Mutating an antibody Fv against Lentilactobacillus riboflavin kinase

The target was riboflavin kinase from Lentilactobacillus, possibly a single domain of the protein. The site combined a loop rich in proline and aromatic residues with a largely hydrophobic patch on neighboring strands. All structures and outcomes described here were computed, and none was measured in an experiment.

Target sequence: MDPKQINNLPDDHEKLTTEDLLKYRYETKGELINAQMDGQSIINPKDDPTRIPDSGEYTGIVKIADQERITPVTVKNSSKTKASAVIYLNLHGFTKLPHYSPIPVSIKWIKRR

Starting Fv: VH: EVQLVESGGGLVQPGGSLRLSCAASGFTFDKYFMHWVRQAPGKGLEWIGEILVKYEKPNVHEKFKDRFTISVDKAKNSAYLQMNSLRAEDTAVYYCTRLLPFNKEGFYLDVWGQGTLVTVSS VL: DIQLTQSPSSLSASVGDRVTITCRASESIIYQGLNYLQWYQQKPGKAPKLLIYAASTLQSGVPSRFSGSGSGTDFTLTISSLQPEDFATYYCQQSFSPPTFGQGTKLEIK

Predicted structure:
Amino acid sequence: MDPKQINNLPDDHEKLTTEDLLKYRYETKGELINAQMDGQSIINPKDDPTRIPDSGEYTGIVKIADQERITPVTVKNSSKTKASAVIYLNLHGFTKLPHYSPIPVSIKWIKRR
Amino acid sequence: EVQLVESGGGLVQPGGSLRLSCAASGFTFDKYFMHWVRQAPGKGLEWIGEILVKYEKPNVHEKFKDRFTISVDKAKNSAYLQMNSLRAEDTAVYYCTRLLPFNKEGFYLDVWGQGTLVTVSS
Amino acid sequence: DIQLTQSPSSLSASVGDRVTITCRASESIIYQGLNYLQWYQQKPGKAPKLLIYAASTLQSGVPSRFSGSGSGTDFTLTISSLQPEDFATYYCQQSFSPPTFGQGTKLEIK
């Protein structure tokens, strides 16, 4: 995929499908809220609910601070109308991050697993 | 007013089990991490673990992971410490305390319960 | 785990004295200018009480004779004029990773 096409989404005034978010590698913004290196860590999305994929398992490009990894991510409780989604991942491969801090993160969605 | 009240401590034999409760009031329970910290007689403070209430996501120190579990009941505004296979060295006062994440000013244990004593003795 | 080492382990002082207690972290506990270091006071038979958070910020209701300083790995709690009610054990605690406590400093009033 041409990097210049990232986030070049179709003109849609209501919402985007999960397929669109994957196709265009949409960059979903959020905050890391539970930085556990040996367990599941939690990202709280800070994006429009229509820009968060449906609940399921994904592969994403996850950027936290100055670190970037391709990693499995799980989306739970996704809704196109309510800001209810929670994202889980394992931080294997990332260097130690401060716990409890709201660390800005982003996820570019590659594919559904 | 904000309160945390521990209960469930007592005398137990080695190898036994005990469940401690921490009743919370006066604040929005699901915005917090609830923590368990213990203190053996004459000794310092020892962190056991925590739970992020909203997501019910526990994190128990590796030292206790095989014997202790942490849970919450959001409807009762309560956190629990389940202790199994107890040993004499688990004799301590057990405290619950809270921590608010996402605070630009810092992350600290601002409210503590009074503690509940667990004695593990033959 | 980030280890916190307090010094001294115990001390005796007189009312009116200036007292300092140090805490050293095994690795840096600062992120974006915020030091993840707290100080607690514990009197016999009581739960710990938060005195200072973020290295230097006094908790509400704590007397101004208490102050905290330091950054990164080296931190200090100071009591500028010791009072009889300051007899207690003092703990530093970090929240950069899952919490750990220093071993404590017992302050005895002569």

Numbering runs sequentially along each chain. Antibody residues carry the prefix VH or VL, and unprefixed residues belong to the target.

In the starting model, Y100 was surrounded by VH F33, VH L99, VH F107, VL S95 and VL P99, while VH E50 hydrogen-bonded to both H99 and Y100. The light chain covered P98 and made a salt bridge from VL E27 to K96. On the strands, VH Y55 lay against I33, I42 and V86. Each candidate was built from and compared with the template, meaning the best design up to that point.

Candidate 1. VH N103->S decreased predicted affinity. This CDR-H3 asparagine had no steady target contact, and the shorter serine only grazed S101. Packing appeared elsewhere against K96, H99 and I103, but the backbone hydrogen bond between VL F96 and H99 disappeared. That loss may have outweighed the gains, although the contacts did not show how the serine caused it. The starting design remained the template.

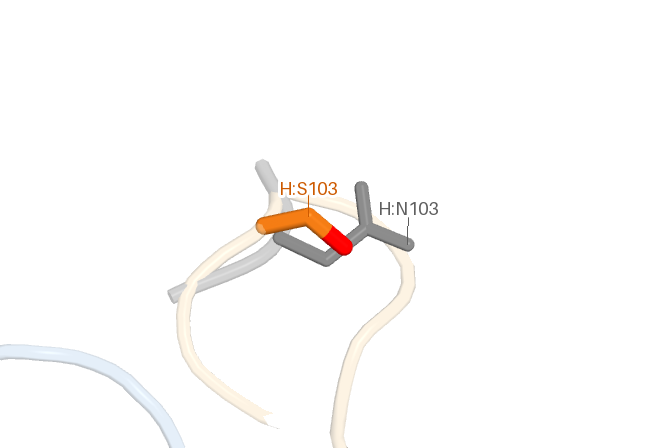
VH N103->S, with the old side chain in gray and the new one in orange; target residues, blue in these close-ups, were too distant to be drawn here. Each close-up shows one of several predicted models, with close polar atoms joined by dashes; the description keeps to bonds found in a majority of the models.

Candidate 2. With VL F96->I, predicted affinity was essentially unchanged. Like phenylalanine, isoleucine at this CDR-L3 position packed against P98 and kept the backbone hydrogen bond to H99, suggesting that an aromatic ring was dispensable. Contacts from VH F33 to H99 and VL Y36 to P98 were lost at no evident cost, as was the backbone bond from VH F102 to Y100. The mutation was not kept.

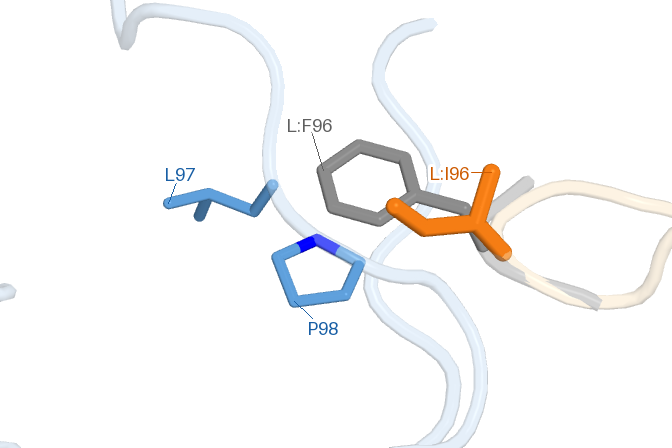
VL F96->I beside target L97 and P98.

Candidate 3. VH Y55->F together with VH E105->P lowered predicted affinity. In CDR-H2, phenylalanine retained the tyrosine's packing against I33, I42 and V86, while VH position 105 in CDR-H3 had no steady contact in either form. The two contacts that disappeared, VH F33 with H99 and VH F102 with Y100, had also gone in candidate 2, so they explained little. The missing hydroxyl or a proline-constrained loop could have been responsible. Both mutations were dropped.

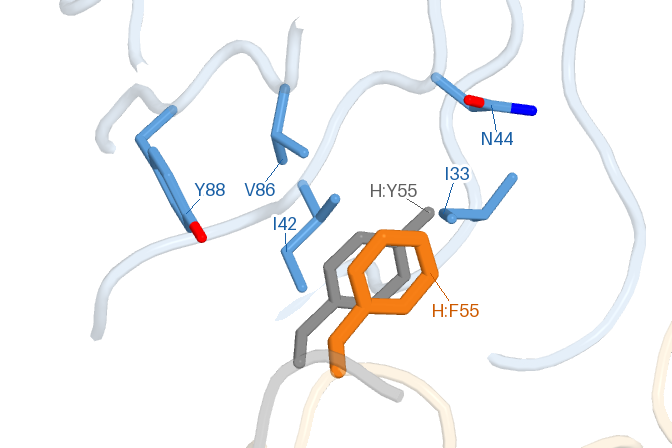
VH Y55->F among target I33, I42, N44, V86 and Y88.

Candidate 4. Pairing VH E50->D with VH L99->M left predicted affinity about level. The shorter acid in CDR-H2 still hydrogen-bonded to Y100 but lost its packing there and its bond to H99. VH N59 picked up a hydrogen bond to H99, perhaps compensating. In CDR-H3, methionine packed against Y100 as leucine had. The template stayed the same.

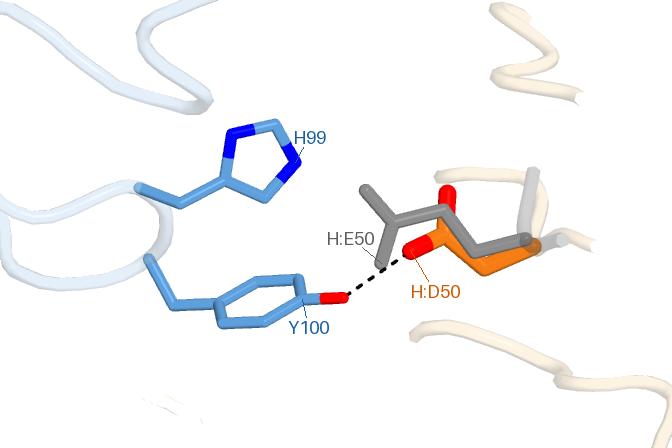
VH E50->D near target H99 and Y100.

Candidate 5. Predicted affinity decreased sharply with VH F33->E and VH L99->I. The complex could not be modelled with confidence, leaving no new contacts to interpret. In the template, VH F33 in CDR-H1 lay against H99 and Y100, and VH L99 also touched Y100. Replacing a ring with a charge close to VH E50 plausibly disrupted this pocket, but the branched isoleucine may have contributed. Neither was retained.

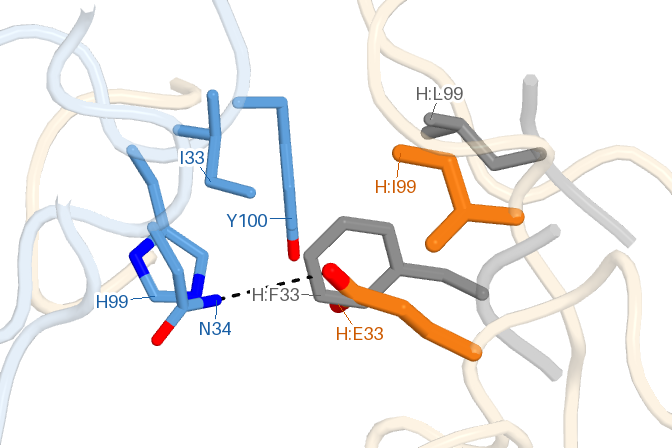
VH F33->E and VH L99->I with target I33, N34, H99 and Y100.

Candidate 6. VL F96->T and VL S97->L made no appreciable difference to predicted affinity. Threonine gave up the P98 packing and the backbone bond to H99. Leucine, replacing a serine that only brushed the target, reached A35, M37 and H99. VH H35 also gained a hydrogen bond to Y100, while VH Y55 left V86. Gains and losses apparently balanced, and the pair was set aside.

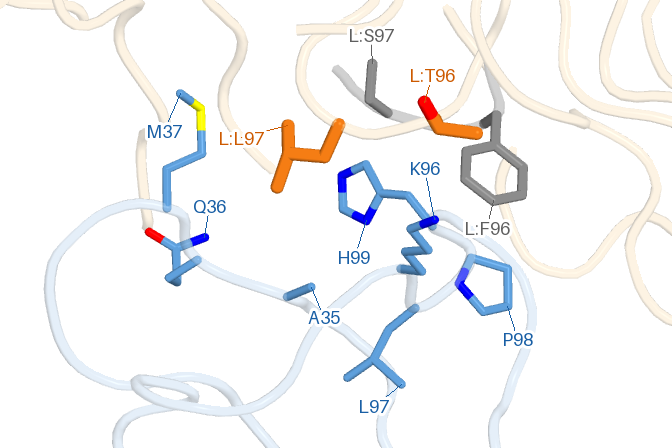
VL F96->T and VL S97->L near target A35, M37, P98 and H99.

Candidate 7. VH E50->L combined with VL F96->I brought a large decrease in predicted affinity, and no reliable binding arrangement emerged. Because VL F96->I alone had been neutral on this template, the VH mutation was the likely cause. Leucine cannot supply the side-chain hydrogen bonds that glutamate made to H99 and Y100, whereas the tolerated aspartate in candidate 4 had preserved one. The candidate was discarded.

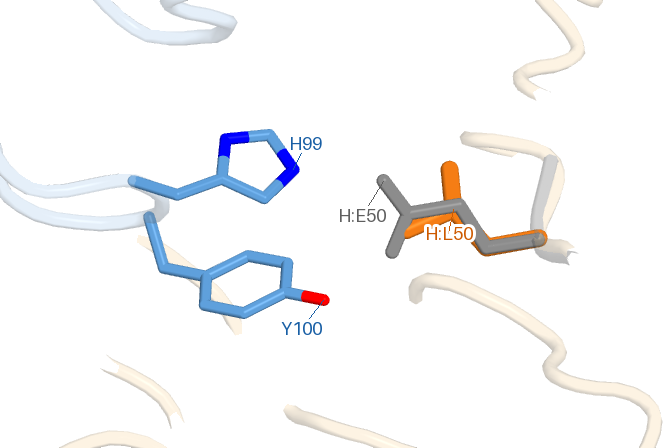
VH E50->L, laid onto the template's pose, with target H99 and Y100.

Candidate 8. VH F102->Q increased predicted affinity. The CDR-H3 phenylalanine had packed against I33 and P102 and made a backbone bond to Y100, whereas glutamine showed only the P102 packing. VL F96 gained contact with K96, and VH F33 lost H99. These contacts did not account for the increase, though a flexible polar side chain may have suited the position better than a bulky ring. This became the template.

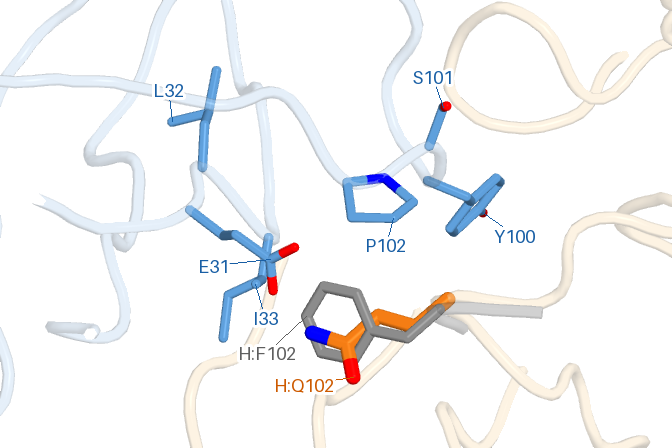
VH F102->Q near target I33, Y100, S101 and P102.

Candidate 9. Adding VH F107->P and VL P98->L raised predicted affinity. The CDR-H3 proline kept contact with Y100 but not S101, and the CDR-L3 leucine packed against H99 as its predecessor had. Other contacts rearranged: VH F33 reached I33, VH Y55 exchanged I33 for N44, and VH N59 hydrogen-bonded to N34, while VH K57 released Q40. Moving a proline into one loop and out of another may have reseated the antibody, but neither mutation was tested alone. Both entered the template.

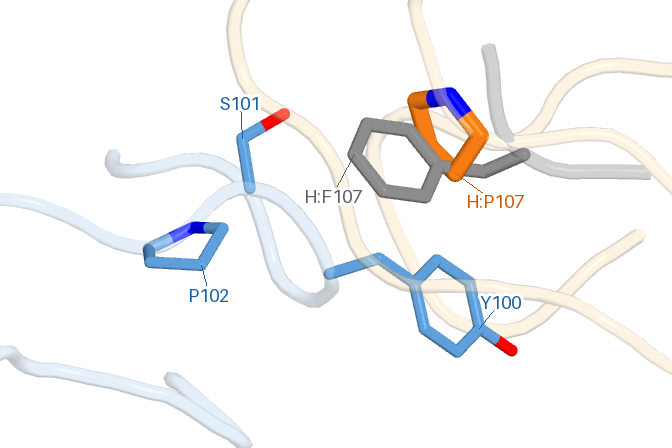
VH F107->P beside target Y100, S101 and P102.

Candidate 10. VH H35->W with VH P101->M reduced predicted affinity. Tryptophan in CDR-H1 packed against Y100 as histidine had, and methionine in CDR-H3 kept the proline's I33 contact but lost P102. Although VH Q102 gained packing, all three contacts acquired in candidate 9 vanished. Crowding around Y100 or a loosened loop could have undone that arrangement. Neither mutation was carried forward.

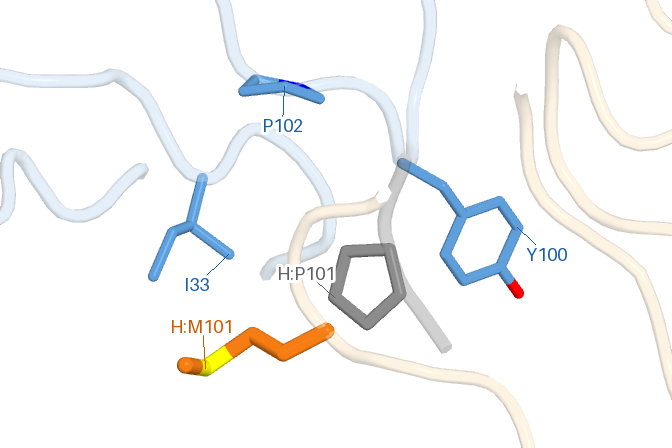
VH P101->M near target I33, Y100 and P102.

Candidate 11. Predicted affinity increased with VH K57->F and VH N103->S. The CDR-H2 lysine had touched only I42, whereas phenylalanine spread across N34, Q40, I42 and Y88, and VH K54 gained a hydrogen bond to N44. Asparagine in this template both packed against P102 and hydrogen-bonded to its backbone; serine kept just the bond. The ring's broader coverage was the likelier benefit, given candidate 1, but the template had since changed and the effects were not separated. The pair was adopted.

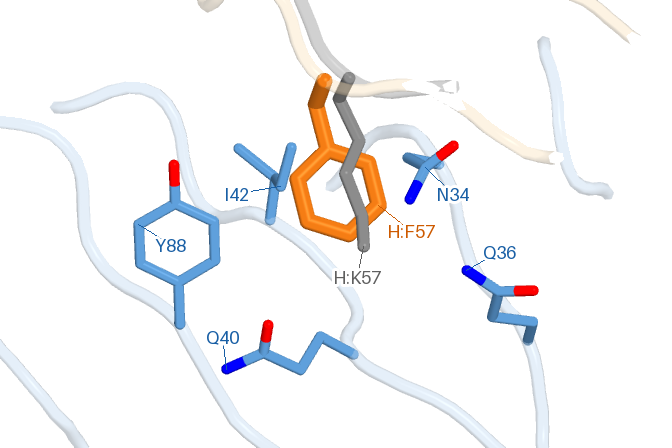
VH K57->F among target N34, Q36, Q40, I42 and Y88.

Candidate 12. VL Y36->I produced a decrease in predicted affinity. The CDR-L1 tyrosine had packed against P98 and S101 and hydrogen-bonded to S101, while isoleucine scarcely reached that serine. The position probably needed the ring's length, its hydroxyl or both. The tyrosine was kept.

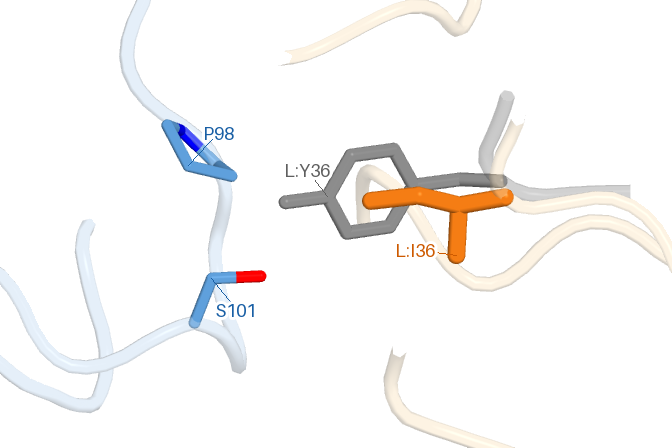
VL Y36->I beside target P98 and S101.

Candidate 13. VH P107->I and VL Y31->M decreased predicted affinity substantially. Isoleucine still touched Y100, but methionine in CDR-L1 retained only P98 of the tyrosine's contacts with L97, P98 and I103. VH P101 shifted from I33 and P102 to Y100, and the bond from VH K54 to N44 broke. Reduced aromatic coverage and a reshaped CDR-H3 were both plausible causes. The template was unchanged.

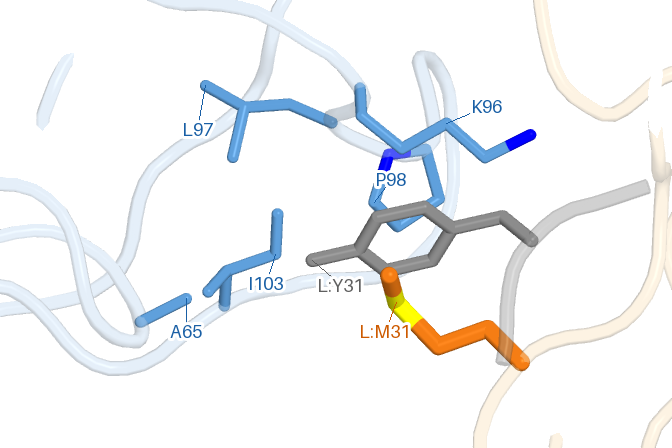
VL Y31->M with target A65, K96, L97, P98 and I103.

Candidate 14. VH Y55->W plus VL S97->K caused a steep drop in predicted affinity. Tryptophan still packed against I42 and V86 but lost the tyrosine's packing and hydrogen bond with N44, and VH K54 lost its N44 bond too. Lysine, like serine, only skimmed H99 and Y100. The loss of N44 bonding offered the more visible explanation, although the added charge could also have hurt. Both were rejected.

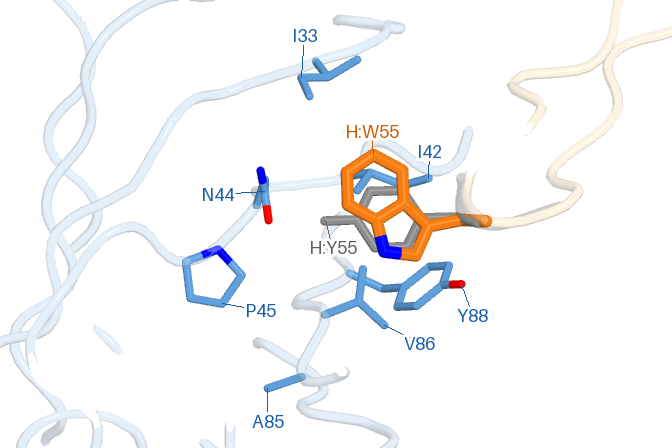
VH Y55->W among target I33, I42, N44, V86 and Y88.

Candidate 15. With VH P101->L, predicted affinity decreased. Like methionine in candidate 10, leucine held I33 but lost P102. VH F33 again left I33, VH Y55 lost its N44 packing, and the backbone of VH Q102 lost a hydrogen bond to S101. This single mutation suggested that the proline ring both fitted against P102 and held CDR-H3 in shape. The proline stayed.

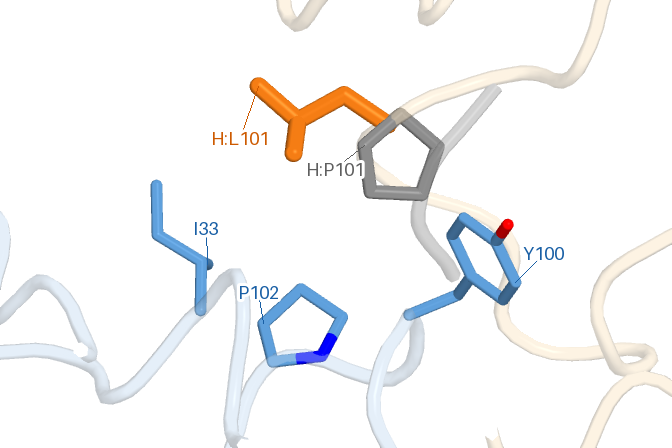
VH P101->L near target I33, Y100 and P102.

The best design overall was candidate 11, carrying VH K57->F, VH F102->Q, VH N103->S, VH F107->P and VL P98->L. Its predicted affinity was far higher than that of the starting Fv, and its interface was modelled with confidence.

Final Fv: VH: EVQLVESGGGLVQPGGSLRLSCAASGFTFDKYFMHWVRQAPGKGLEWIGEILVKYEFPNVHEKFKDRFTISVDKAKNSAYLQMNSLRAEDTAVYYCTRLLPQSKEGPYLDVWGQGTLVTVSS VL: DIQLTQSPSSLSASVGDRVTITCRASESIIYQGLNYLQWYQQKPGKAPKLLIYAASTLQSGVPSRFSGSGSGTDFTLTISSLQPEDFATYYCQQSFSLPTFGQGTKLEIK

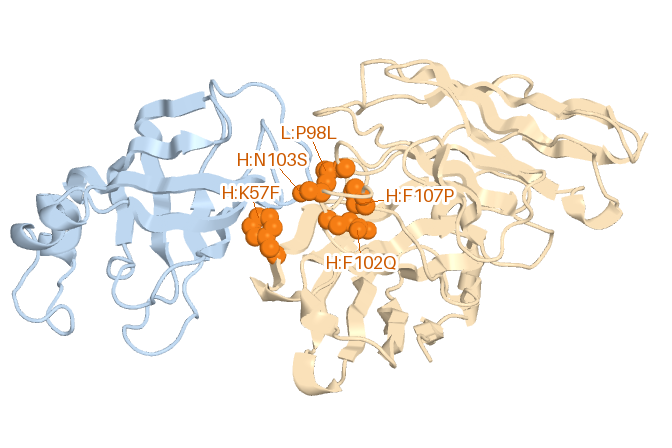
The final complex, with the target in pale blue, the Fv in pale orange and side chains that differ from the start as orange spheres.

The predictions favored a binder that enclosed Y100 with VH F33, VH H35, VH L99, VH P107 and VL P99, and offered it a hydrogen-bonding acid at VH position 50. Along the same loop, they favored VL Y31 over L97, P98 and I103, and VL Y36 bonded to S101. In CDR-H3, proline suited VH position 101, and glutamine outperformed phenylalanine at VH position 102. On the strands, the preferred arrangement placed VH F57 across I42 and Y88, with VH Y55 covering I42 and V86 and sharing N44 with VH K54. VL position 96 was more permissive.

The predictions argued against a hydrophobic replacement for VH E50 and aliphatic replacements for VL Y36 or VH P101. With less certainty, because these mutations came only in pairs, they also disfavored an acid at VH position 33 and the loss of either VH Y55 or VL Y31.